The binder covered an acidic face of a dynein light chain from Cyclophyllidea, a surface formed by two helical stretches and the loop between them. Aspartates and glutamates lined it, interspersed with histidines and a few nonpolar side chains.

Target sequence: MMNQRSAYVSDMEPTPRVFMVEKTDFRGKQRSRVMDDIRKCIIDHQSEDGDSQRDLAHDLKEMMDEHYGRYWHVIVGTDYSAFMSYCPGSYIQASYGDLVVLLFRLG

Starting nanobody (VHH): DVQLVESGGGSVQAGGSLRLSCAASGRSISDLVMAWFRQAPGKEREFVVAIRQEFGRISYADSVKGRFTISVDNAKDTVYLQMNSLKPEDTAVYYCAASKYWTKNVENMQYWGLGTQVTVSS

Predicted starting complex, target first:
């Protein structure tokens, strides 16, 4: 793969944040749809006035409850570990830069 | 469903003030993200300000910070935009908008008013 050492310039523009799905048991077209819904929700909450992680967690939960069955739980943060049980087809962990969102359903 | 009716537009000299109102019906404004957008002639509709009362969240566009103030009257389901120190570049149709989820994106706003004209002459 490509070597990143060919040009060193200090104070370059920040690298754009990347949305990535780290782990999920969603499949098929529903996986693609839920990834897109989560990505859009995260991007909508980005602000130069700072982010409200609680507000994001609320909206992610409400959106998931509305479209993907009820009783979703949402954890949002940058530095945590978590381990839990969940129903089949009801788990997704994604990142946007340092932000990690973990969504799962128990019912 | 949700209906939004703007009022308070008009003409003022630069440096003047106006207060816009947006009366909502169908749902309580305390359950919504309420916003103002504006569209100047020949330009795209742009974000001005949004408020979500539940989380005490208010976000202003940089171009209006310190000059515009959003406020609410939950008993009347009415949102206000106090516009001070108006400039000719503030001339636009101002639209009230609302959404269930937080967004500043025109495409993601769920409900729109018909708009009220604000004209600022130099």
């Amino acid at each position: 793969m490509m070597n990143q050492r060919s040009a060193y310039v200090s104070d370059m523009e920040p690298t754009p944040r990347v949305f990535m799905v780290e782990k999920t048991d969603f499949r098929g077209k529903q996986r693609s749809r839920v990834m897109d819904d989560i990505r859009k929700c995260i991007i909508d909450h980005q602000s130069e006035d700072g982010d409200s992680q609680r507000d994001l967690a609320h909206d992610l939960k409400e959106m998931m409850d509305e479209h993907y069955g009820r009783y979703w739980h949402v954890i949002v943060g940058t530095d945590y570990s978590a381990f839990m049980s969940y129903c089949p087809g009801s788990y997704i962990q994604a990142s946007y830069g340092d932000l990690v969102v973990l969504l799962f359903r128990l019912g | 469903d949700v209906q939004l009716v703007e009022s308070g537009g008009g003409s003022v000299q630069a440096g003047g003030s106006l207060r816009l109102s947006c009366a909502a019906s169908g749902r309580s404004i305390s359950d919504l993200v309420m916003a103002w957008f504006r569209q100047a002639p020949g330009k795209e509709r742009e974000f001005v300000v949004a408020i979500r009362q539940e989380f005490g969240r208010i976000s202003y566009a940089d171009s209006v910070k310190g000059r515009f103030t959003i406020s609410v009257d939950n008993a009347k389901d009415t949102v206000y935009l106090q516009m001070n120190s108006l400039k000719p570049e503030d001339t636009a149709v101002y639209y009230c908008a609302a959404s269930k989820y937080w967004t500043k994106n025109v495409e993601n706003m769920q409900y729109w008013g018909l708009g009220t004209q604000v004209t600022v002459s130099s």

Numbering is sequential along each chain, not by an antibody scheme. All structures and binding effects here are model predictions, not experimental findings.

At the start, the binder's CDR2 lay against target Asp49 and Asp55, while CDR3 reached from target Asp44 to Glu66. Each round made swaps in the current lead, beginning with this nanobody.

Round 1 introduced p.Phe55Met, p.Lys104Thr and p.Asn108Ser, and recognition of the target was predicted to improve. In CDR2, Met55 still rested against target Arg54 and Asp55 but gave up the phenylalanine's contact with His58. In CDR3, position 104 remained peripheral and Ser108 kept the hydrogen bond to target Asp44. These contacts did not explain the gain. All three swaps were carried forward.

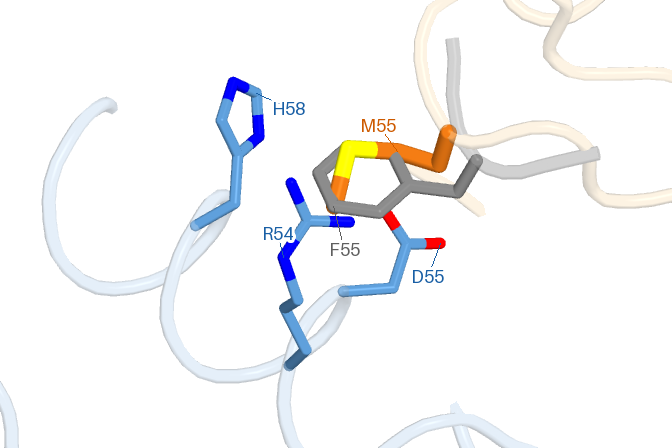
The p.Phe55Met swap beside target Arg54, Asp55 and His58, with the old side chain gray, the new one orange and target residues blue. These views use one predicted model apiece and draw its polar contacts as dashes; the discussion ignores those that don't recur across predictions.

With p.Tyr101Phe and p.Asn105Arg in place, the round 2 binder was predicted to outbind the current lead. Phe101 lost the hydrogen bond to target Glu66 but stayed against Asp59, Glu62 and Met63. Where Asn105 had hydrogen-bonded to target Asp44, Arg105 formed a salt bridge and lay against Ile43. Arginine's charged tip and aliphatic stem plausibly suited those neighbours, though neither swap was tested alone. Both were kept.

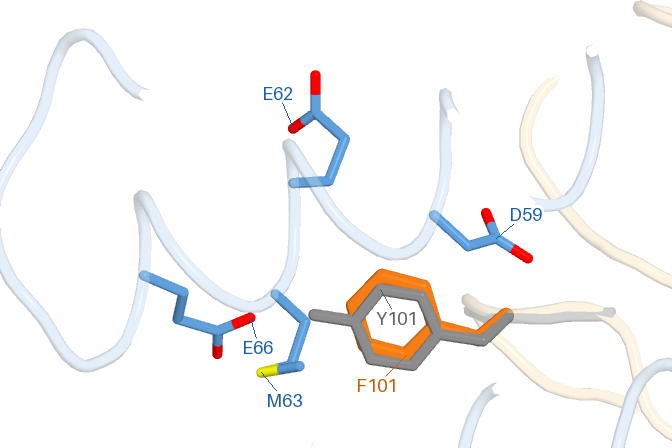
The p.Tyr101Phe swap with target Asp59, Glu62, Met63 and Glu66.

In round 3, the computed affinity conferred by p.Ile58Leu and p.Thr103Leu trailed far behind the current lead's. The variant could not be placed reliably on the target. Binder Ile58 had only grazed target Asp49, whereas Thr103 had nestled against Asp44 and hydrogen-bonded to it. Leucine has no hydroxyl to offer, which made position 103 the likelier cause.

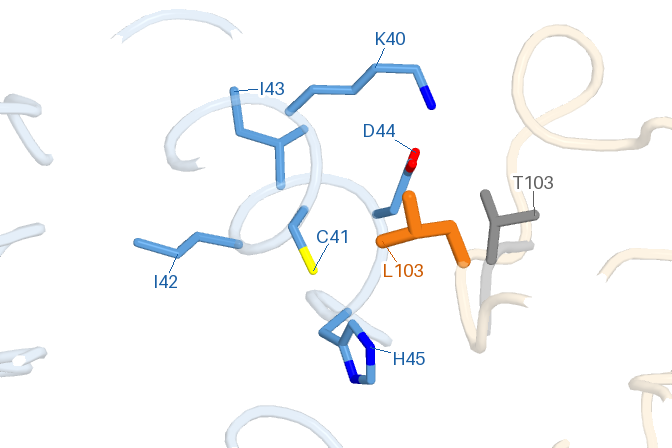
The p.Thr103Leu swap, overlaid on the earlier pose, near target Ile43, Asp44 and His45.

In the round 4 variant, p.Arg57Tyr with p.Thr103Ile and p.Arg105Lys, the modelled interaction was greatly weakened, with no convincing binding mode. Binder Arg57 had paired with target Asp55, touched Ser52 and hydrogen-bonded to both side chain and backbone of His45. Tyrosine could not supply its charge, and isoleucine kept Thr103's branching without its hydroxyl. Any of the swaps could have contributed.

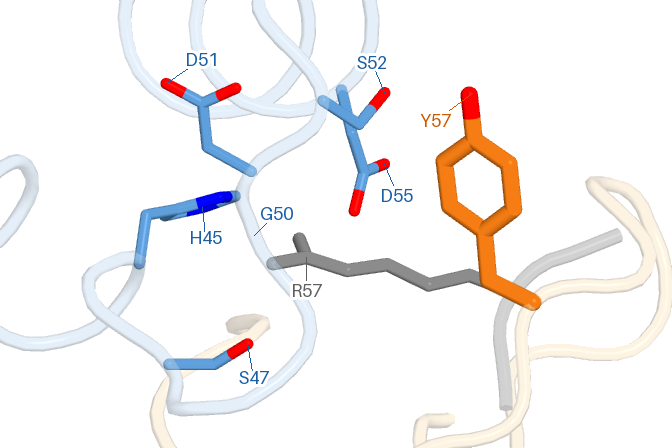
The p.Arg57Tyr swap, overlaid on the earlier pose, near target His45, Ser52 and Asp55.

Round 5 brought p.Glu54Gly, p.Arg57His and p.Lys100Glu, and predicted recognition deteriorated sharply, leaving the orientation unresolved. Binder Glu54 had merely brushed target His58. The other swaps removed the salt-bridge partners of target Asp55 and Glu66, and the new Glu100 would be expected to repel the latter.

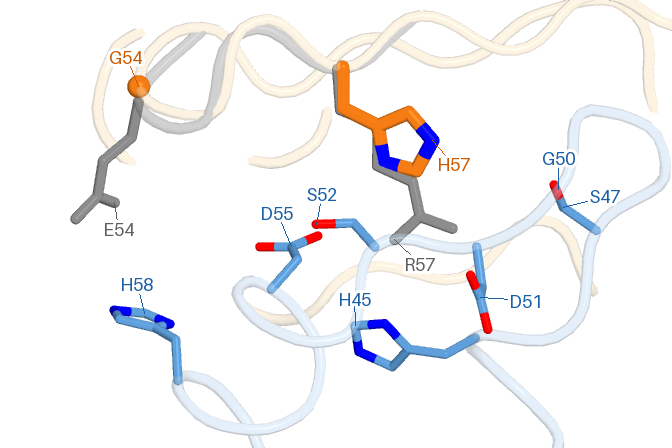
The p.Arg57His and p.Glu54Gly swaps, overlaid on the earlier pose, near target His45, Asp55 and His58.

With p.Met55Trp and p.Arg105Met, the round 6 binder was predicted to bind far less well than the current lead, and its placement was uncertain. Methionine at 105 might still have reached target Ile43, but could not pair with Asp44. Tryptophan may also have been too bulky where Met55 had met target Arg54 and Asp55.

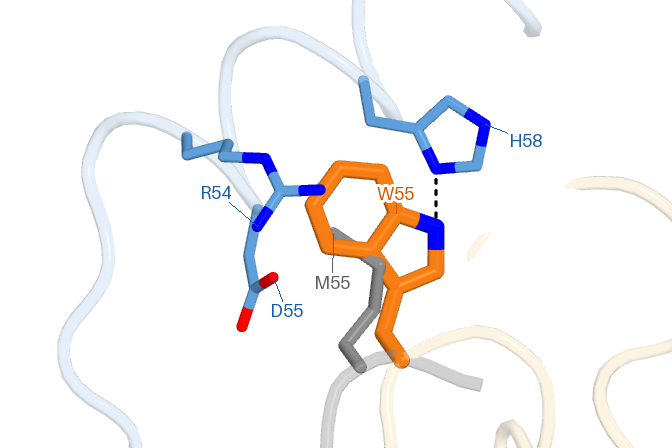
The p.Met55Trp swap with target Arg54, Asp55 and His58.

The affinity computed for p.Phe101Trp and p.Ser108Ala in round 7 fell below the current lead's. Trp101 kept the phenylalanine's contacts and extended to target Glu66 and His67, but Ala108 lost the serine's hydrogen bonds to target Lys40 and Asp44. Packing also lapsed in CDR2, between binder Arg52, Met55 and Arg57 and target Asp55, Arg54 and Ser52, respectively. The larger ring's extra reach apparently did not compensate.

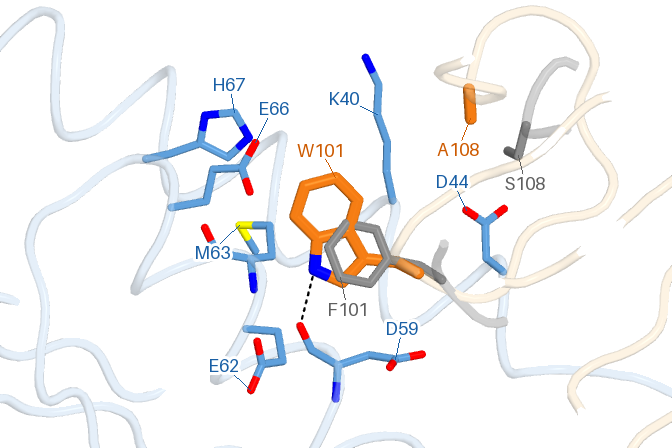
The p.Phe101Trp and p.Ser108Ala swaps with target Lys40, Asp44, Met63, Glu66 and His67.

In round 8's combination of p.Lys100His, p.Thr104Asn and p.Arg105Lys, the predicted interaction was much weaker, with no dependable arrangement. Binder Thr104 had scarcely contacted the target. Histidine, shorter and mostly neutral, was a poor substitute for Lys100 opposite target Glu66. Lys105 kept its charge but lacked arginine's broad guanidinium, which may have mattered at target Asp44.

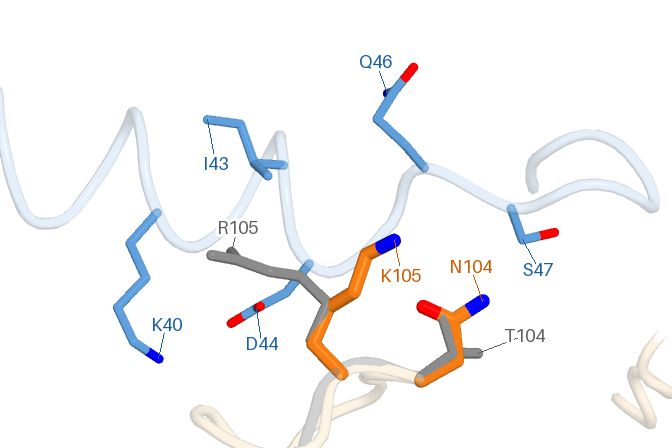
The p.Arg105Lys and p.Thr104Asn swaps, overlaid on the earlier pose, near target Ile43, Asp44 and Gln46.

Round 9 made p.Arg57Tyr and p.Arg105Tyr, and recognition was expected to decline steeply. No credible complex emerged. The arginines had formed salt bridges with target Asp55 and Asp44, and although tyrosine can donate a hydrogen bond, it cannot balance a carboxylate's charge.

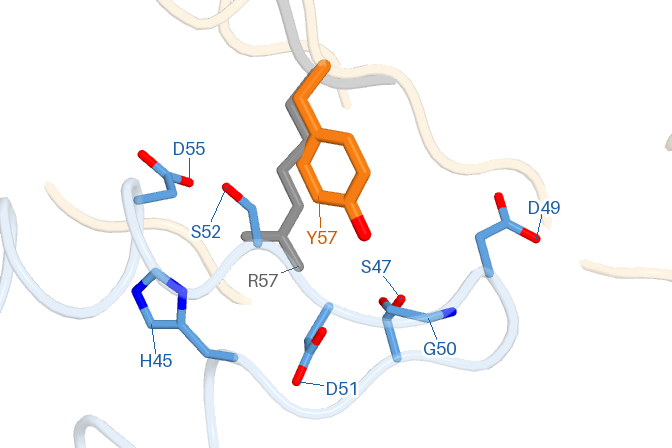
The p.Arg57Tyr swap, overlaid on the earlier pose, near target His45, Asp49 and Asp55.

Carrying p.Ser59Glu and p.Phe101Ile, the round 10 binder was modelled to underperform the current lead badly, without a well-defined position. Binder Ser59 had hydrogen-bonded to target Asp49, so glutamate would have set like charges together. Isoleucine stayed hydrophobic but lacked the flat ring that had spanned target Asp59, Glu62 and Met63.

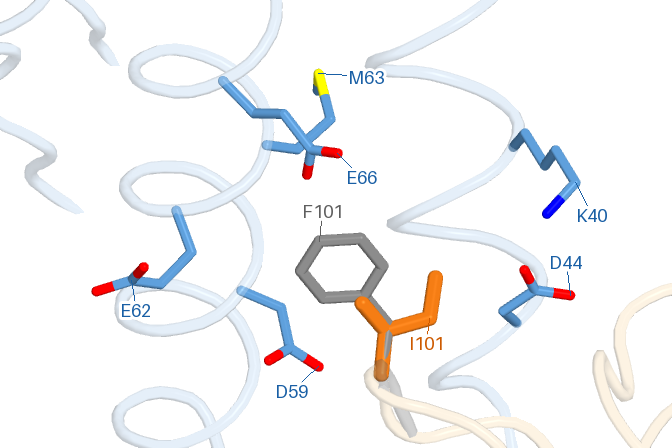
The p.Phe101Ile swap, overlaid on the earlier pose, near target Asp59, Glu62 and Met63.

The predicted affinity with p.Arg52Asp, p.Ser59Thr and p.Thr103Asn in round 11 lagged far behind the current lead's, and the geometry was doubtful. Binder Arg52 had bridged target Asp55 and Asp59, where an aspartate would probably be repelled. The other swaps kept polar groups facing target Asp49 and Asp44, and their effects could not be separated from the charge reversal.

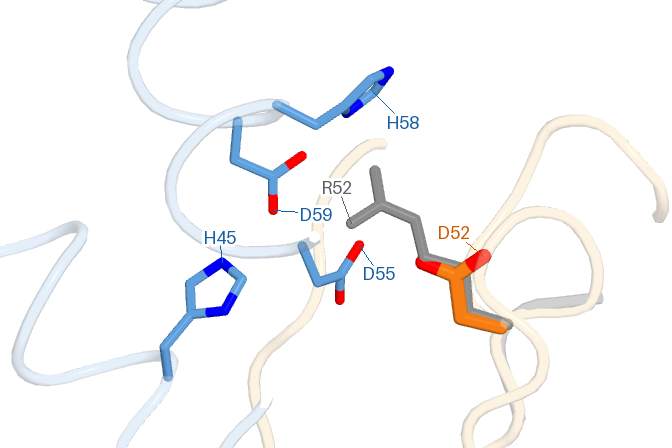
The p.Arg52Asp swap, overlaid on the earlier pose, near target Asp55, His58 and Asp59.

In the round 12 variant, with p.Ser59Lys, p.Thr104Ala and p.Ser108Asp, the computed interaction was severely weakened and could not be located with confidence. Asp108 put an acid where serine had hydrogen-bonded to target Asp44 and Lys40. Lys59 looked complementary to target Asp49 in charge, but may have been too long for the serine's place. Binder position 104 had little contact to lose.

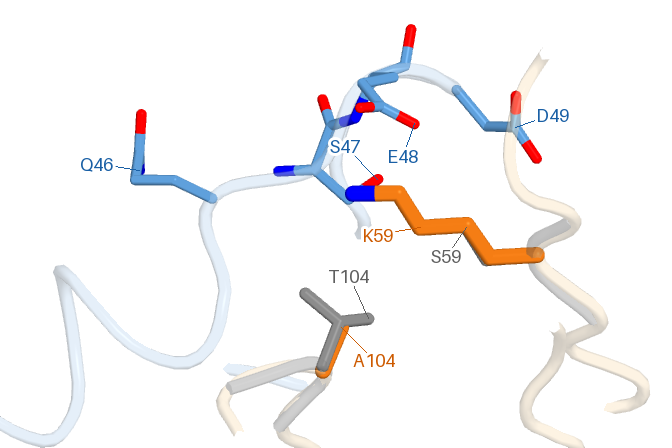
The p.Ser59Lys and p.Thr104Ala swaps, overlaid on the earlier pose, near target Gln46, Glu48 and Asp49.

Round 13 introduced p.Trp102Arg and p.Ser108Phe, and predicted recognition fell off sharply, with no trustworthy placement. Binder Trp102 had lain against target His45 while its backbone hydrogen-bonded to Asp59. Arginine added positive charge but removed the indole, and Phe108 replaced a small hydrogen-bonding group with a bulky ring. Charge alone was evidently not enough.

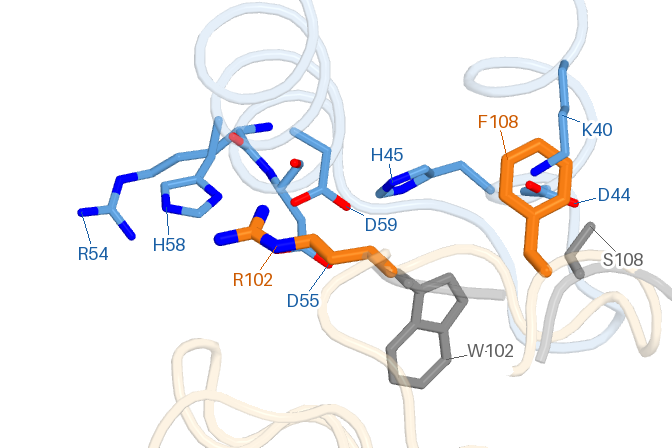
The p.Trp102Arg and p.Ser108Phe swaps, overlaid on the earlier pose, near target Lys40, Asp44, His45 and Asp59.

With p.Met55Trp, p.Phe101Tyr and p.Thr103His, the round 14 binder was predicted to fall far short of the current lead, its binding mode unclear. Tyr101 had been accommodated in earlier designs, so crowding seemed likelier to blame, either from tryptophan beside target Arg54 and Asp55 or from histidine in the threonine's place against target Asp44.

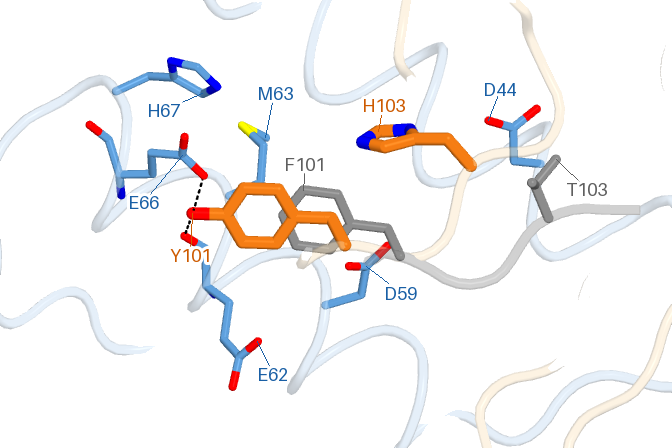
The p.Phe101Tyr and p.Thr103His swaps with target Asp44, Glu62, Met63 and Glu66.

In round 15, the affinity expected from p.Arg52Thr, p.Phe101Asp and p.Arg105Lys was far below the current lead's, and no clear complex formed in the model. Thr52 could not reproduce the salt bridges to target Asp55 and Asp59, while Asp101 replaced ring packing with a carboxylate near target Asp59 and Glu62. Lys105 again came with other disruptive swaps, leaving its own cost unknown.

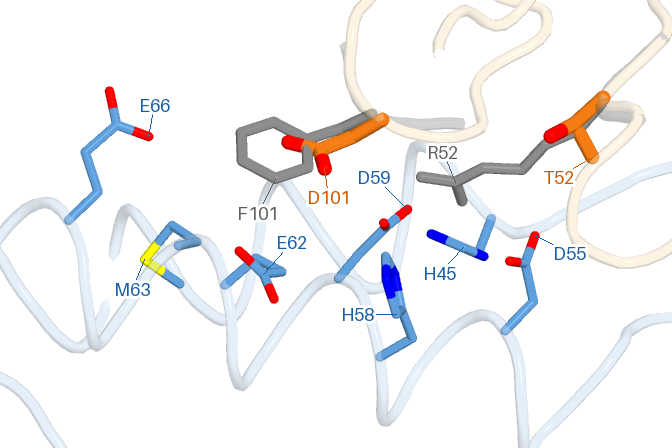
The p.Phe101Asp and p.Arg52Thr swaps, overlaid on the earlier pose, near target Asp55, Asp59 and Glu62.

For p.Arg52Trp, p.Ser59Lys and p.Phe101Leu in round 16, the modelled interaction was greatly diminished and the orientation unreliable. Trp52 left target Asp55 and Asp59 without their shared cationic partner, and Lys59 again displaced the hydroxyl facing target Asp49. Leu101, like isoleucine earlier, may have covered less of the target helix than a ring.

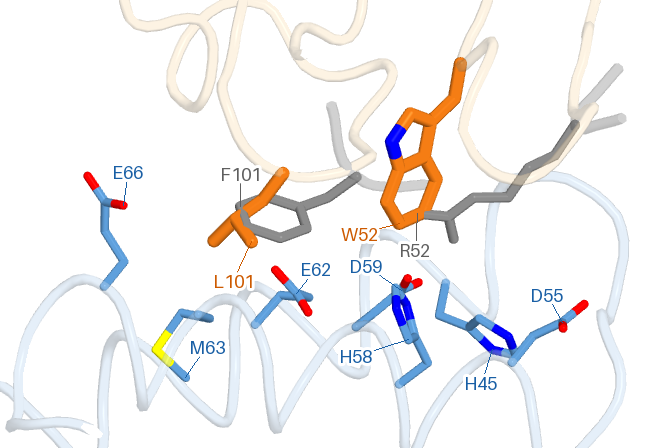
The p.Phe101Leu and p.Arg52Trp swaps with target Asp55, Asp59, Glu62 and Met63.

Round 17 made p.Met55Arg and p.Thr103Pro, and recognition was predicted to deteriorate markedly, with no settled position on the target. Arginine at binder position 55 would have faced target Arg54 as well as Asp55, a mixed electrostatic prospect. Proline removed the hydroxyl that bonded to target Asp44 and may have distorted CDR3.

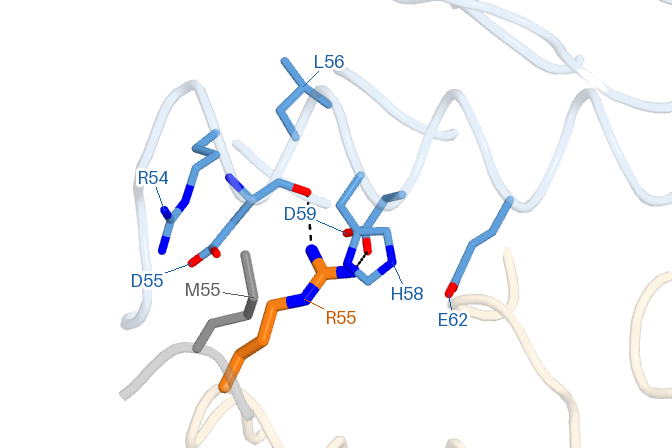
The p.Met55Arg swap with target Arg54, Asp55 and His58.

With p.Glu54Ala and p.Ile58Thr in place, the round 18 binder was predicted to outbind the current lead. Ala54 made no lasting contact, where the glutamate had skimmed target His58. Thr58 lightly touched target Gly50 as well as Asp49, and neighbouring binder Ser59 now also packed against Asp49. Shedding a negative charge near an acidic surface may have helped, as may a slight resettling of CDR2, but the swaps were not separated. Both were kept.

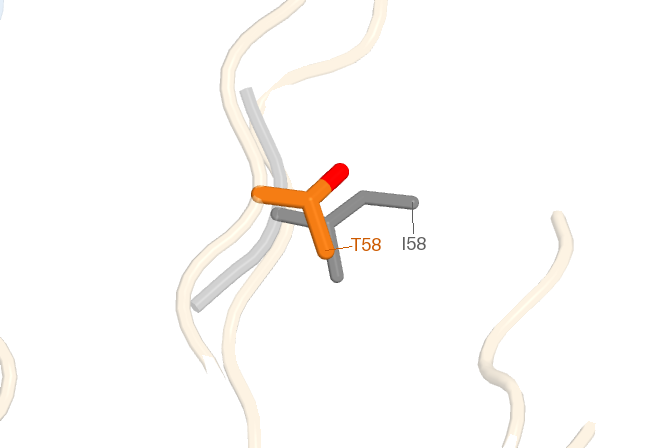
The p.Ile58Thr swap, with no target residue close enough to be drawn.

That design was the best overall, combining the swaps of rounds 1, 2 and 18. It was predicted to bind far better than the starting nanobody, with moderate confidence in the modelled interface.

Final nanobody: DVQLVESGGGSVQAGGSLRLSCAASGRSISDLVMAWFRQAPGKEREFVVAIRQAMGRTSYADSVKGRFTISVDNAKDTVYLQMNSLKPEDTAVYYCAASKFWTTRVESMQYWGLGTQVTVSS

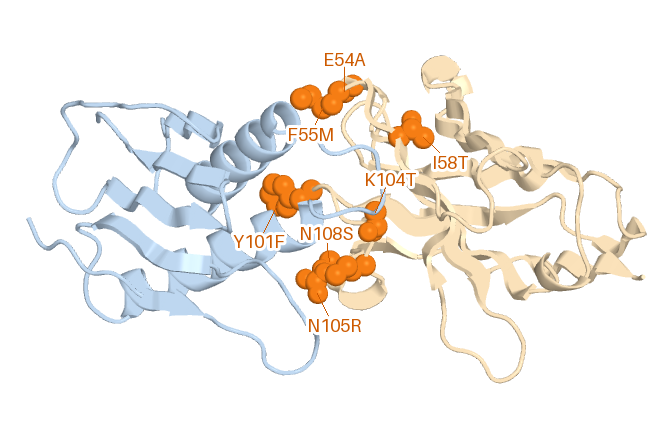
The final complex, with the target pale blue, the binder pale orange and side chains that differ from the start as orange spheres.

Taken together, the predictions favored well-placed positive charges on the binder: Arg52 between target Asp55 and Asp59, Arg57 at Asp55 and His45, Lys100 opposite Glu66, and Arg105 across Asp44 and Ile43. Binder Lys65, never varied, paired with target Asp49. They also favored small hydroxyl side chains, with Thr103 and Ser108 at target Asp44 and Ser59 at target Asp49. Packing came from binder Phe101 over target Asp59, Glu62 and Met63, Trp102 against His45, and the flexible Met55 beside Arg54 and Asp55. At the margins, binder positions 54, 58 and 104 accepted alanine or threonine.

The predictions disfavored designs that removed the salt-bridging residues, put acids opposite the target's carboxylates, replaced the small hydroxyl residues or gave up the CDR3 rings. Added bulk or positive charge did not rescue such designs. Because every round combined swaps, these preferences remained inferences about individual positions.